The target is a PepSY domain-containing protein from Hyphomicrobium sp.: MPIHVSEAQAAEEAAVIAAQIRKQGFVCDRPLRAEAERERSKPNEAVWVLKCQNATYRVRLIPKRAADVERID

The starting binder is an antibody Fv, numbered sequentially along each chain: VH: QVQLQQSGAELMNPGASVKISCKSTGYSSNYNPIEWVKQRPGHGLEWMGEILPGLNLINHNEKFKGKAIFTADASSNTAYMELSSLTSEDSAVYYCARDSEEVYFASAYWGQGTLVTVSA VL: DVLMTQTPLSLPVSLGDQASISCRSSQTVYYKNVKNYLEWYLQKPGQSPKLLIYKISNRASGVPDRVSGSGSGTDFTLKISRVEAEDLGVYYCFQINRNSLTFGGGTKLEIK

Computed backbone of the complex, before any changes:
Amino acid sequence: MPIHVSEAQAAEEAAVIAAQIRKQGFVCDRPLRAEAERERSKPNEAVWVLKCQNATYRVRLIPKRAADVERID
Amino acid sequence: QVQLQQSGAELMNPGASVKISCKSTGYSSNYNPIEWVKQRPGHGLEWMGEILPGLNLINHNEKFKGKAIFTADASSNTAYMELSSLTSEDSAVYYCARDSEEVYFASAYWGQGTLVTVSA
Amino acid sequence: DVLMTQTPLSLPVSLGDQASISCRSSQTVYYKNVKNYLEWYLQKPGQSPKLLIYKISNRASGVPDRVSGSGSGTDFTLKISRVEAEDLGVYYCFQINRNSLTFGGGTKLEIK
């Protein structure tokens, strides 16, 4: 049970982050997973590593702002 | 066809708390933030803060940190703002607003507003 | 925080006049290599605000060509080339940068 919830939650997080970067013109063929980088994050700025089929991105999110997006692979 | 429907007007005693809801219909994504805006009678608009429901990522106007709490329920497509320790300064109309899918970073959809009145 | 100074506070006009509303920010309006995060809203009495202009100069859907936005850096302008009755109300500018989101104080466009 916990593993299924964790996988579903991870897929949802990846989908949310992919939707954001796609609106900014970045290519994400298929979002596979996202991992929070807590050491790089602030309370109001979330840093994620998003793995897509085609690329891996570091994404710094603030609501209602364009995310900072860096391809890292 | 997108609609943001807010909960009804509230008459509150000082020191109480109130929770305002904002339900999105025709808007099917947890991927866009919800903004909260205050307008006191005879005053302009004041941005209070925002939430990105899919990640539960919250950003406050520092002025309202500790006054307003933002939450969201993805299953009901409803966002909430709770105001605590109410005073007469909290008497206002409160709006929720959201980006359109076409006009990213701009609040194209607005709720009808919720009047909160805090009695003396 | 970024301060937004909006002038004039009240702008009386006759129908058919040109109208110009100014918004000045205390800091340059930026968000990570995007310089165009300034918006304009119109609020009529008893109504919710309505988006008119986003990213300085882009008209929202349904906004007529007589309404235009311009500016850069710290100085921004909303212009209405021929004021009609539907244009009356209170106009707000709104800036978005990395650290803050701020409305201007508002400009009431009203009949002389």

The site centres on a target loop, Leu61 to Ala66, whose Lys64 and Arg65 meet both antibody chains. The heavy chain also reaches a target helix bearing Val16, Ala19 and Lys23, while the light chain reaches the target's acidic Glu45 and Asp68. All structures and binding effects here are computed rather than measured, and may be mistaken.

Step 1 combines heavy-chain Y31F with light-chain R98I, and the predicted interaction with the target suffers. In the parent sequence, meaning the best design so far, Tyr31 rests on target Val16 and Ala19, and Arg98 forms salt bridges with target Glu45 and Asp68. The variant cannot be placed reliably. Losing the charge is a plausible cause, though the mutations are not separated, and neither is kept.

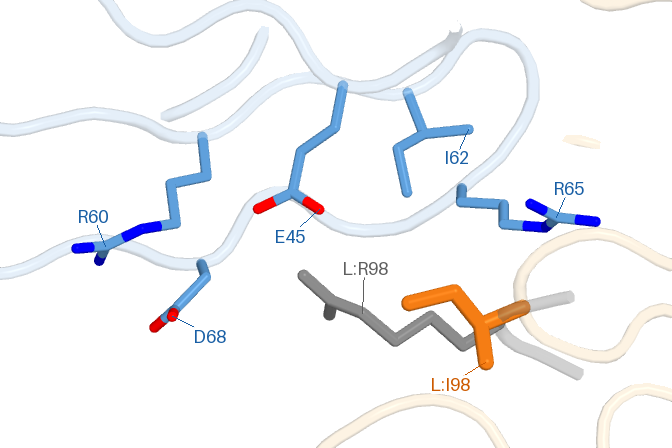
Light-chain R98I near target Glu45 and Asp68, with the old side chain gray, the new one orange and target residues blue. The close-ups each come from a single predicted structure, whose polar contacts are dashed; some don't hold up in repeat predictions, and the text doesn't count them.

Step 2 concerns heavy-chain S107N, and predicted binding holds. Asparagine, like serine, hydrogen-bonds to target Lys64. Contacts appear elsewhere with target Pro63 and Arg65, but heavy-chain Asp99 loses its salt bridge to Lys64. These shifts may cancel, and the parent sequence stays.

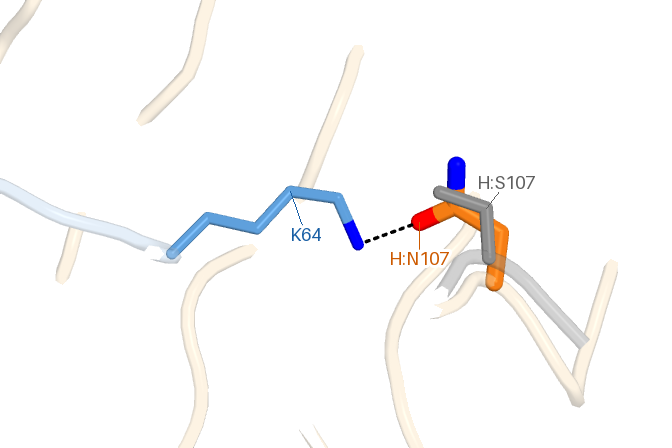
Heavy-chain S107N beside target Lys64.

In step 3, the light-chain Y37N change helps predicted binding. Tyr37 hydrogen-bonds to the backbone of target Ala66, whereas asparagine makes no lasting contact. Meanwhile, light-chain Arg98 gains a backbone hydrogen bond to target Arg65, so the smaller residue may let the neighbouring loops settle differently. Y37N is carried forward.

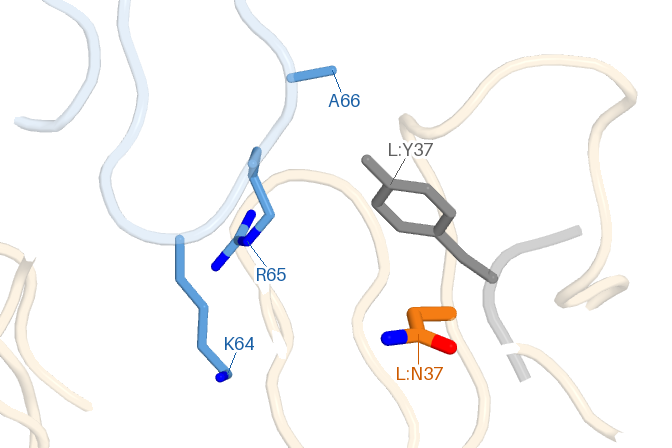
Light-chain Y37N with target Lys64, Arg65 and Ala66.

Step 4 introduces light-chain R98G, and the modelled interaction suffers badly. In this parent sequence, Arg98 holds target Arg65 through a backbone hydrogen bond. Glycine could in principle do the same, yet no dependable complex emerges, perhaps because the loop loses both rigidity and charge. Arginine stays.

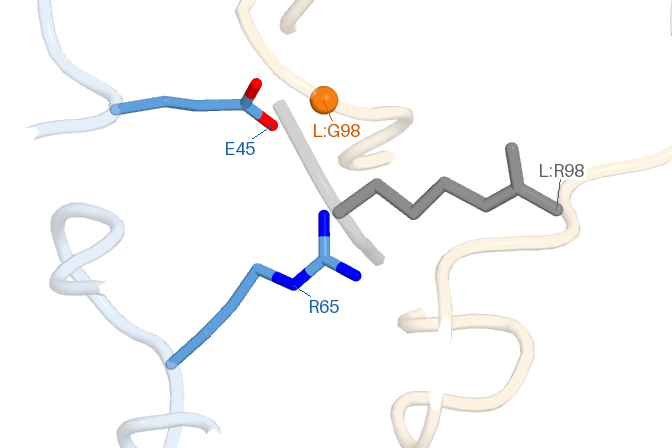
Light-chain R98G with target Glu45 and Arg65.

Step 5 concerns heavy-chain L57F with light-chain V34F, and predicted binding worsens sharply. Leu57 lies against target Ala46, Leu61 and Pro63, and Val34 against target Ala66. The variant's position on the target is uncertain. Either new ring could crowd its surroundings, and both are dropped.

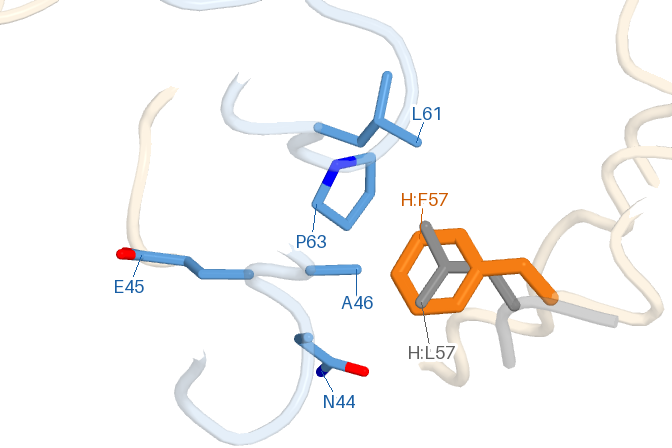
Heavy-chain L57F near target Ala46, Leu61 and Pro63.

In step 6, the light-chain I96G change greatly hurts predicted binding. Ile96 lies against target Lys64 and Arg65, whose long side chains offer nonpolar surface below their charged tips. Glycine presumably removes that support, and the variant, which finds no convincing placement, is discarded.

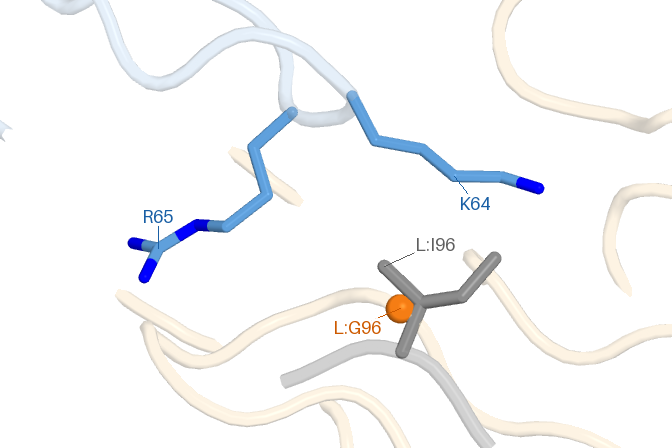
Light-chain I96G beside target Lys64 and Arg65.

Step 7 pairs heavy-chain N32Y with light-chain K35N, and the computed interaction benefits. Position 32 trades a hydrogen bond to target Lys23 for a glancing contact. Lys35 has no stable partner, but Asn35 sits against target Ala66 and hydrogen-bonds to its backbone, while light-chain Arg98 gains a salt bridge to target Asp68. The contacts point toward the light chain, but the credit belongs to the pair, and both join the parent sequence.

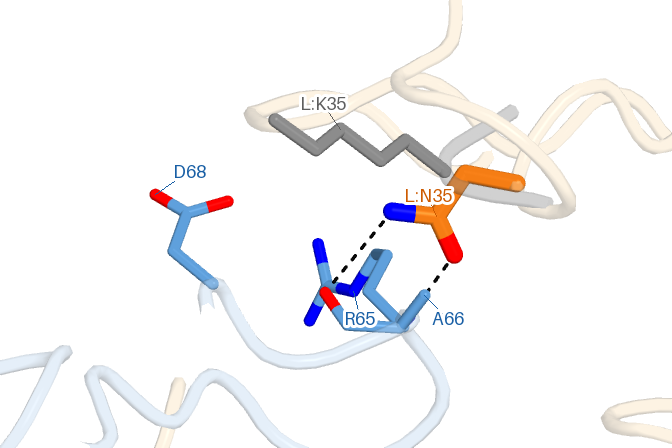
Light-chain K35N with target Arg65, Ala66 and Asp68.

With heavy-chain Y32R and F105W in step 8, predicted binding worsens greatly. Tyr32 only grazes target Lys23, but Phe105 lies across target Lys64, Arg65 and Ala66, with a backbone hydrogen bond to Lys64. No trustworthy arrangement is found for the variant. Arginine may repel Lys23, or tryptophan may be too bulky, and neither is retained.

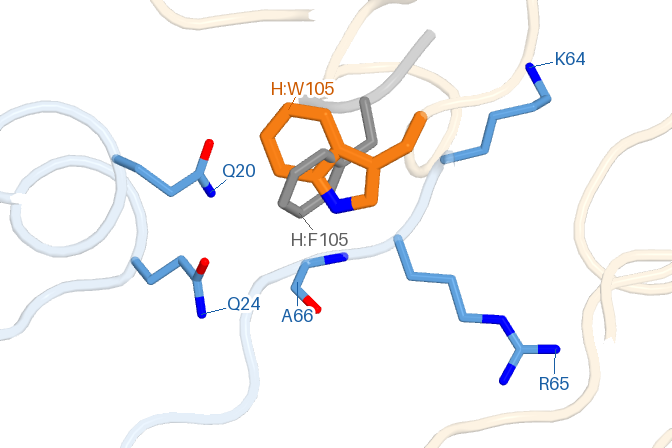
Heavy-chain F105W near target Gln20, Gln24 and Lys64 to Ala66.

In step 9, the light-chain I96S change hurts predicted binding. Serine only brushes target Lys64 and Arg65, and Lys64 switches its salt bridge from heavy-chain Asp99 to light-chain Glu39. As with glycine, a small residue seems unable to replace the nonpolar bulk of isoleucine, which stays.

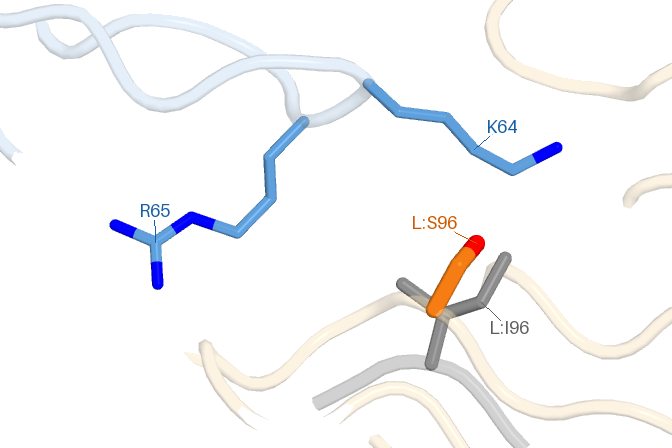
Light-chain I96S beside target Lys64 and Arg65.

Step 10 makes heavy-chain E101D and A108E, and the predicted interaction is essentially unaffected. Neither original residue engages the target steadily. Asp101 just reaches target Lys23, and Glu108 finds no partner. Contacts gained elsewhere with target Lys23, Asn44 and Ala66 bring no clear advantage, so the parent sequence stands.

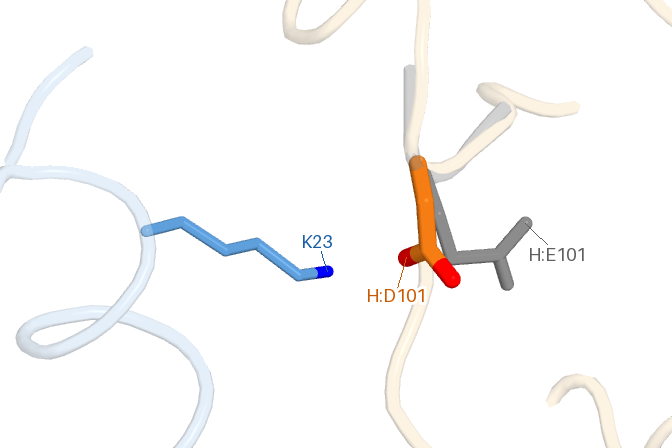
Heavy-chain E101D near target Lys23.

In step 11, heavy-chain A106G with light-chain I96G hurts predicted binding severely. Position 106 skims target Lys64 before and after, but Gly96 loses Lys64 and scarcely meets target Arg65. Light-chain Leu101 also loses Lys64, and light-chain Arg98 its salt bridge to target Glu45. The pair is rejected, and step 6 suggests that I96G could suffice for the damage.

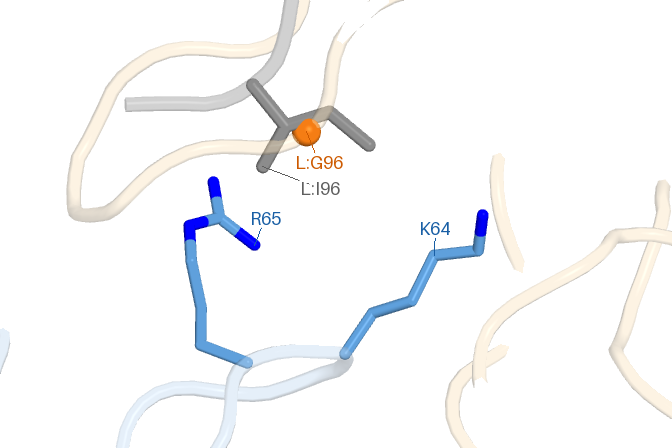
Light-chain I96G with target Lys64 and Arg65.

Step 12 brings heavy-chain Y31N and L55F, and the modelled interaction suffers heavily. Asn31 keeps target Val16, loses Ala19 and hydrogen-bonds to Glu12. Phe55 retains leucine's contacts with target Glu13, Val16, Ile17 and Trp48 and adds Leu61. However, heavy-chain Asn30 and Leu52 lose target Glu12 and Val16, respectively. Local gains may come at the expense of the wider fit against the helix, and both mutations are dropped.

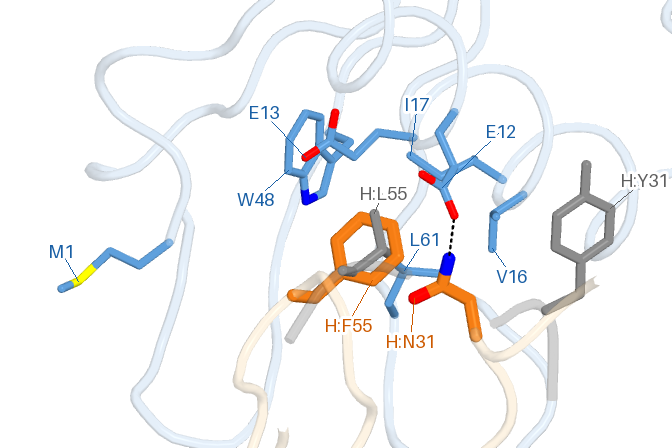
Heavy-chain L55F and Y31N with target Glu12, Glu13, Val16, Ile17, Trp48 and Leu61.

Step 13 concerns heavy-chain I58T with light-chain R98M, and predicted binding worsens. Thr58 gives up faint contacts with target Pro43 and Asn44. Met98 preserves the contact with target Ile62 and the backbone hydrogen bond to Arg65, but cannot form salt bridges with Glu45 and Asp68. That loss probably outweighs relief from the like charge of target Arg60, although I58T may contribute. Neither is kept.

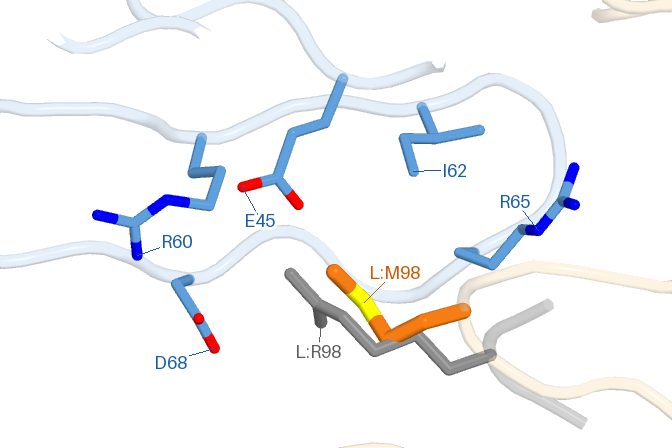
Light-chain R98M with target Glu45, Arg60, Ile62, Arg65 and Asp68.

In step 14, the heavy-chain Y31G and A106N changes hurt predicted binding. Tyr31 covers target Val16 and Ala19, while glycine hardly reaches Val16. Position 106 remains at the fringe of target Lys64. Loss of the ring is the likelier explanation, though it is not isolated, and the parent sequence is unchanged.

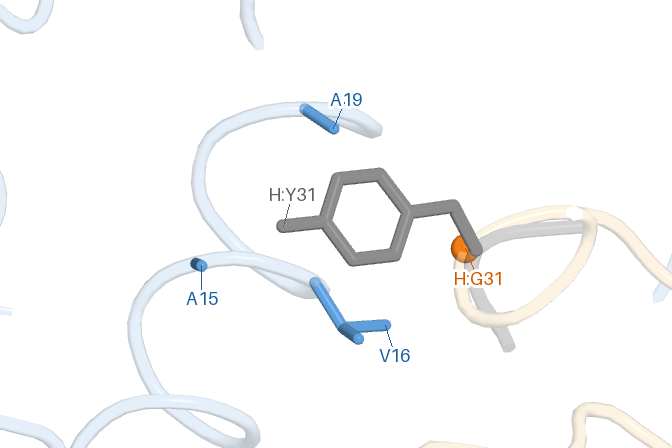
Heavy-chain Y31G near target Ala15, Val16 and Ala19.

Step 15 introduces heavy-chain L55Y and L57W, and the computed interaction suffers greatly. Leu55 sits against the target helix and Trp48, and Leu57 against target Ala46, Leu61 and Pro63. Larger aromatic residues may not fit here, but the variant's placement is too uncertain to tell. Both are discarded.

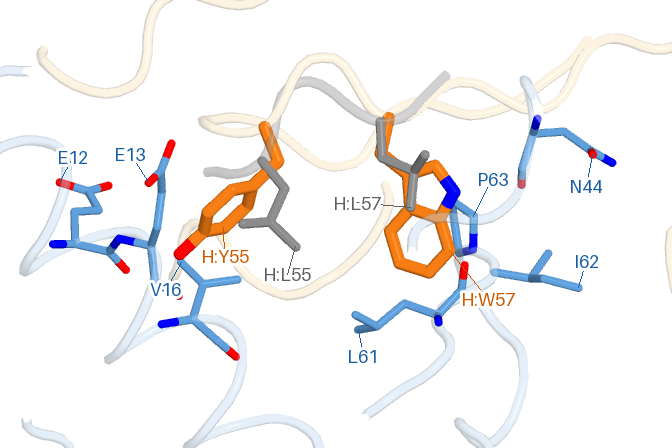
Heavy-chain L57W and L55Y, laid onto the parent sequence's pose, near target Glu13, Val16, Leu61 and Pro63.

With heavy-chain L57N and F105Y in step 16, predicted binding improves greatly. Asn57 loses target Pro63 and only skims Ala46 and Leu61. Tyr105 keeps phenylalanine's contacts with the target loop, adds a hydrogen bond to target Gln20, presumably through its hydroxyl, and reaches target Lys23. Heavy-chain Trp47 and His60 and light-chain Phe94 gain contacts, while heavy-chain Asn30 and Pro33 lose some. Bridging loop and helix may explain the gain, but so may a better fit around position 57. Both mutations are kept.

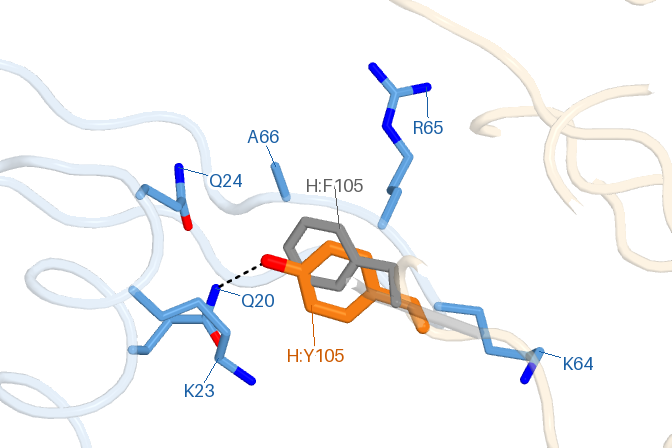
Heavy-chain F105Y with target Gln20, Lys23 and Lys64 to Ala66.

The best design overall carries heavy-chain N32Y, L57N and F105Y with light-chain K35N and Y37N: VH: QVQLQQSGAELMNPGASVKISCKSTGYSSNYYPIEWVKQRPGHGLEWMGEILPGLNNINHNEKFKGKAIFTADASSNTAYMELSSLTSEDSAVYYCARDSEEVYYASAYWGQGTLVTVSA VL: DVLMTQTPLSLPVSLGDQASISCRSSQTVYYKNVNNNLEWYLQKPGQSPKLLIYKISNRASGVPDRVSGSGSGTDFTLKISRVEAEDLGVYYCFQINRNSLTFGGGTKLEIK

Its interface is modelled with confidence, and its predicted binding is far better than that of the starting design.

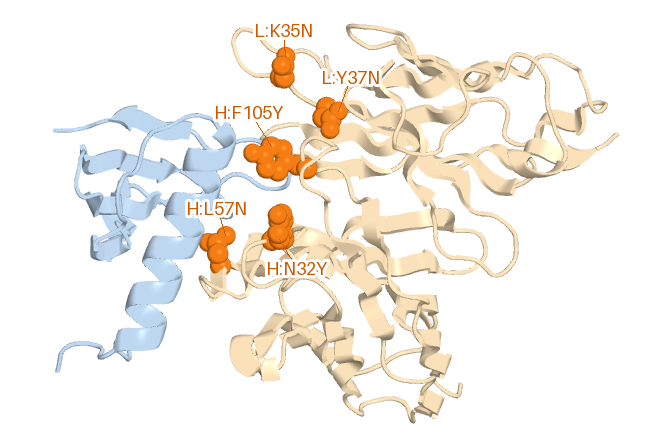
The whole final complex, with the target pale blue, the binder pale orange and side chains that differ from the start as orange spheres.

The predictions favor a binder that surrounds the target loop at Pro63 and Lys64. Light-chain Ile96 and Leu101 supply nonpolar bulk, and heavy-chain position 107 supplies a hydrogen bond as either serine or asparagine. Heavy-chain Tyr105, favored together with Asn57, links that loop to the target helix. Against the helix, the preferred residues are aromatic heavy-chain Tyr31 and aliphatic Leu55, while target Glu45 and Asp68 appear to call for a positive charge at light-chain position 98.

The same predictions argue against shrinking light-chain Ile96 or removing the charge of light-chain Arg98. Less firmly, since the evidence comes from paired mutations, they also disfavor losing the ring at heavy-chain position 31, placing aromatic residues at heavy-chain positions 55 and 57, and enlarging heavy-chain position 105 to tryptophan.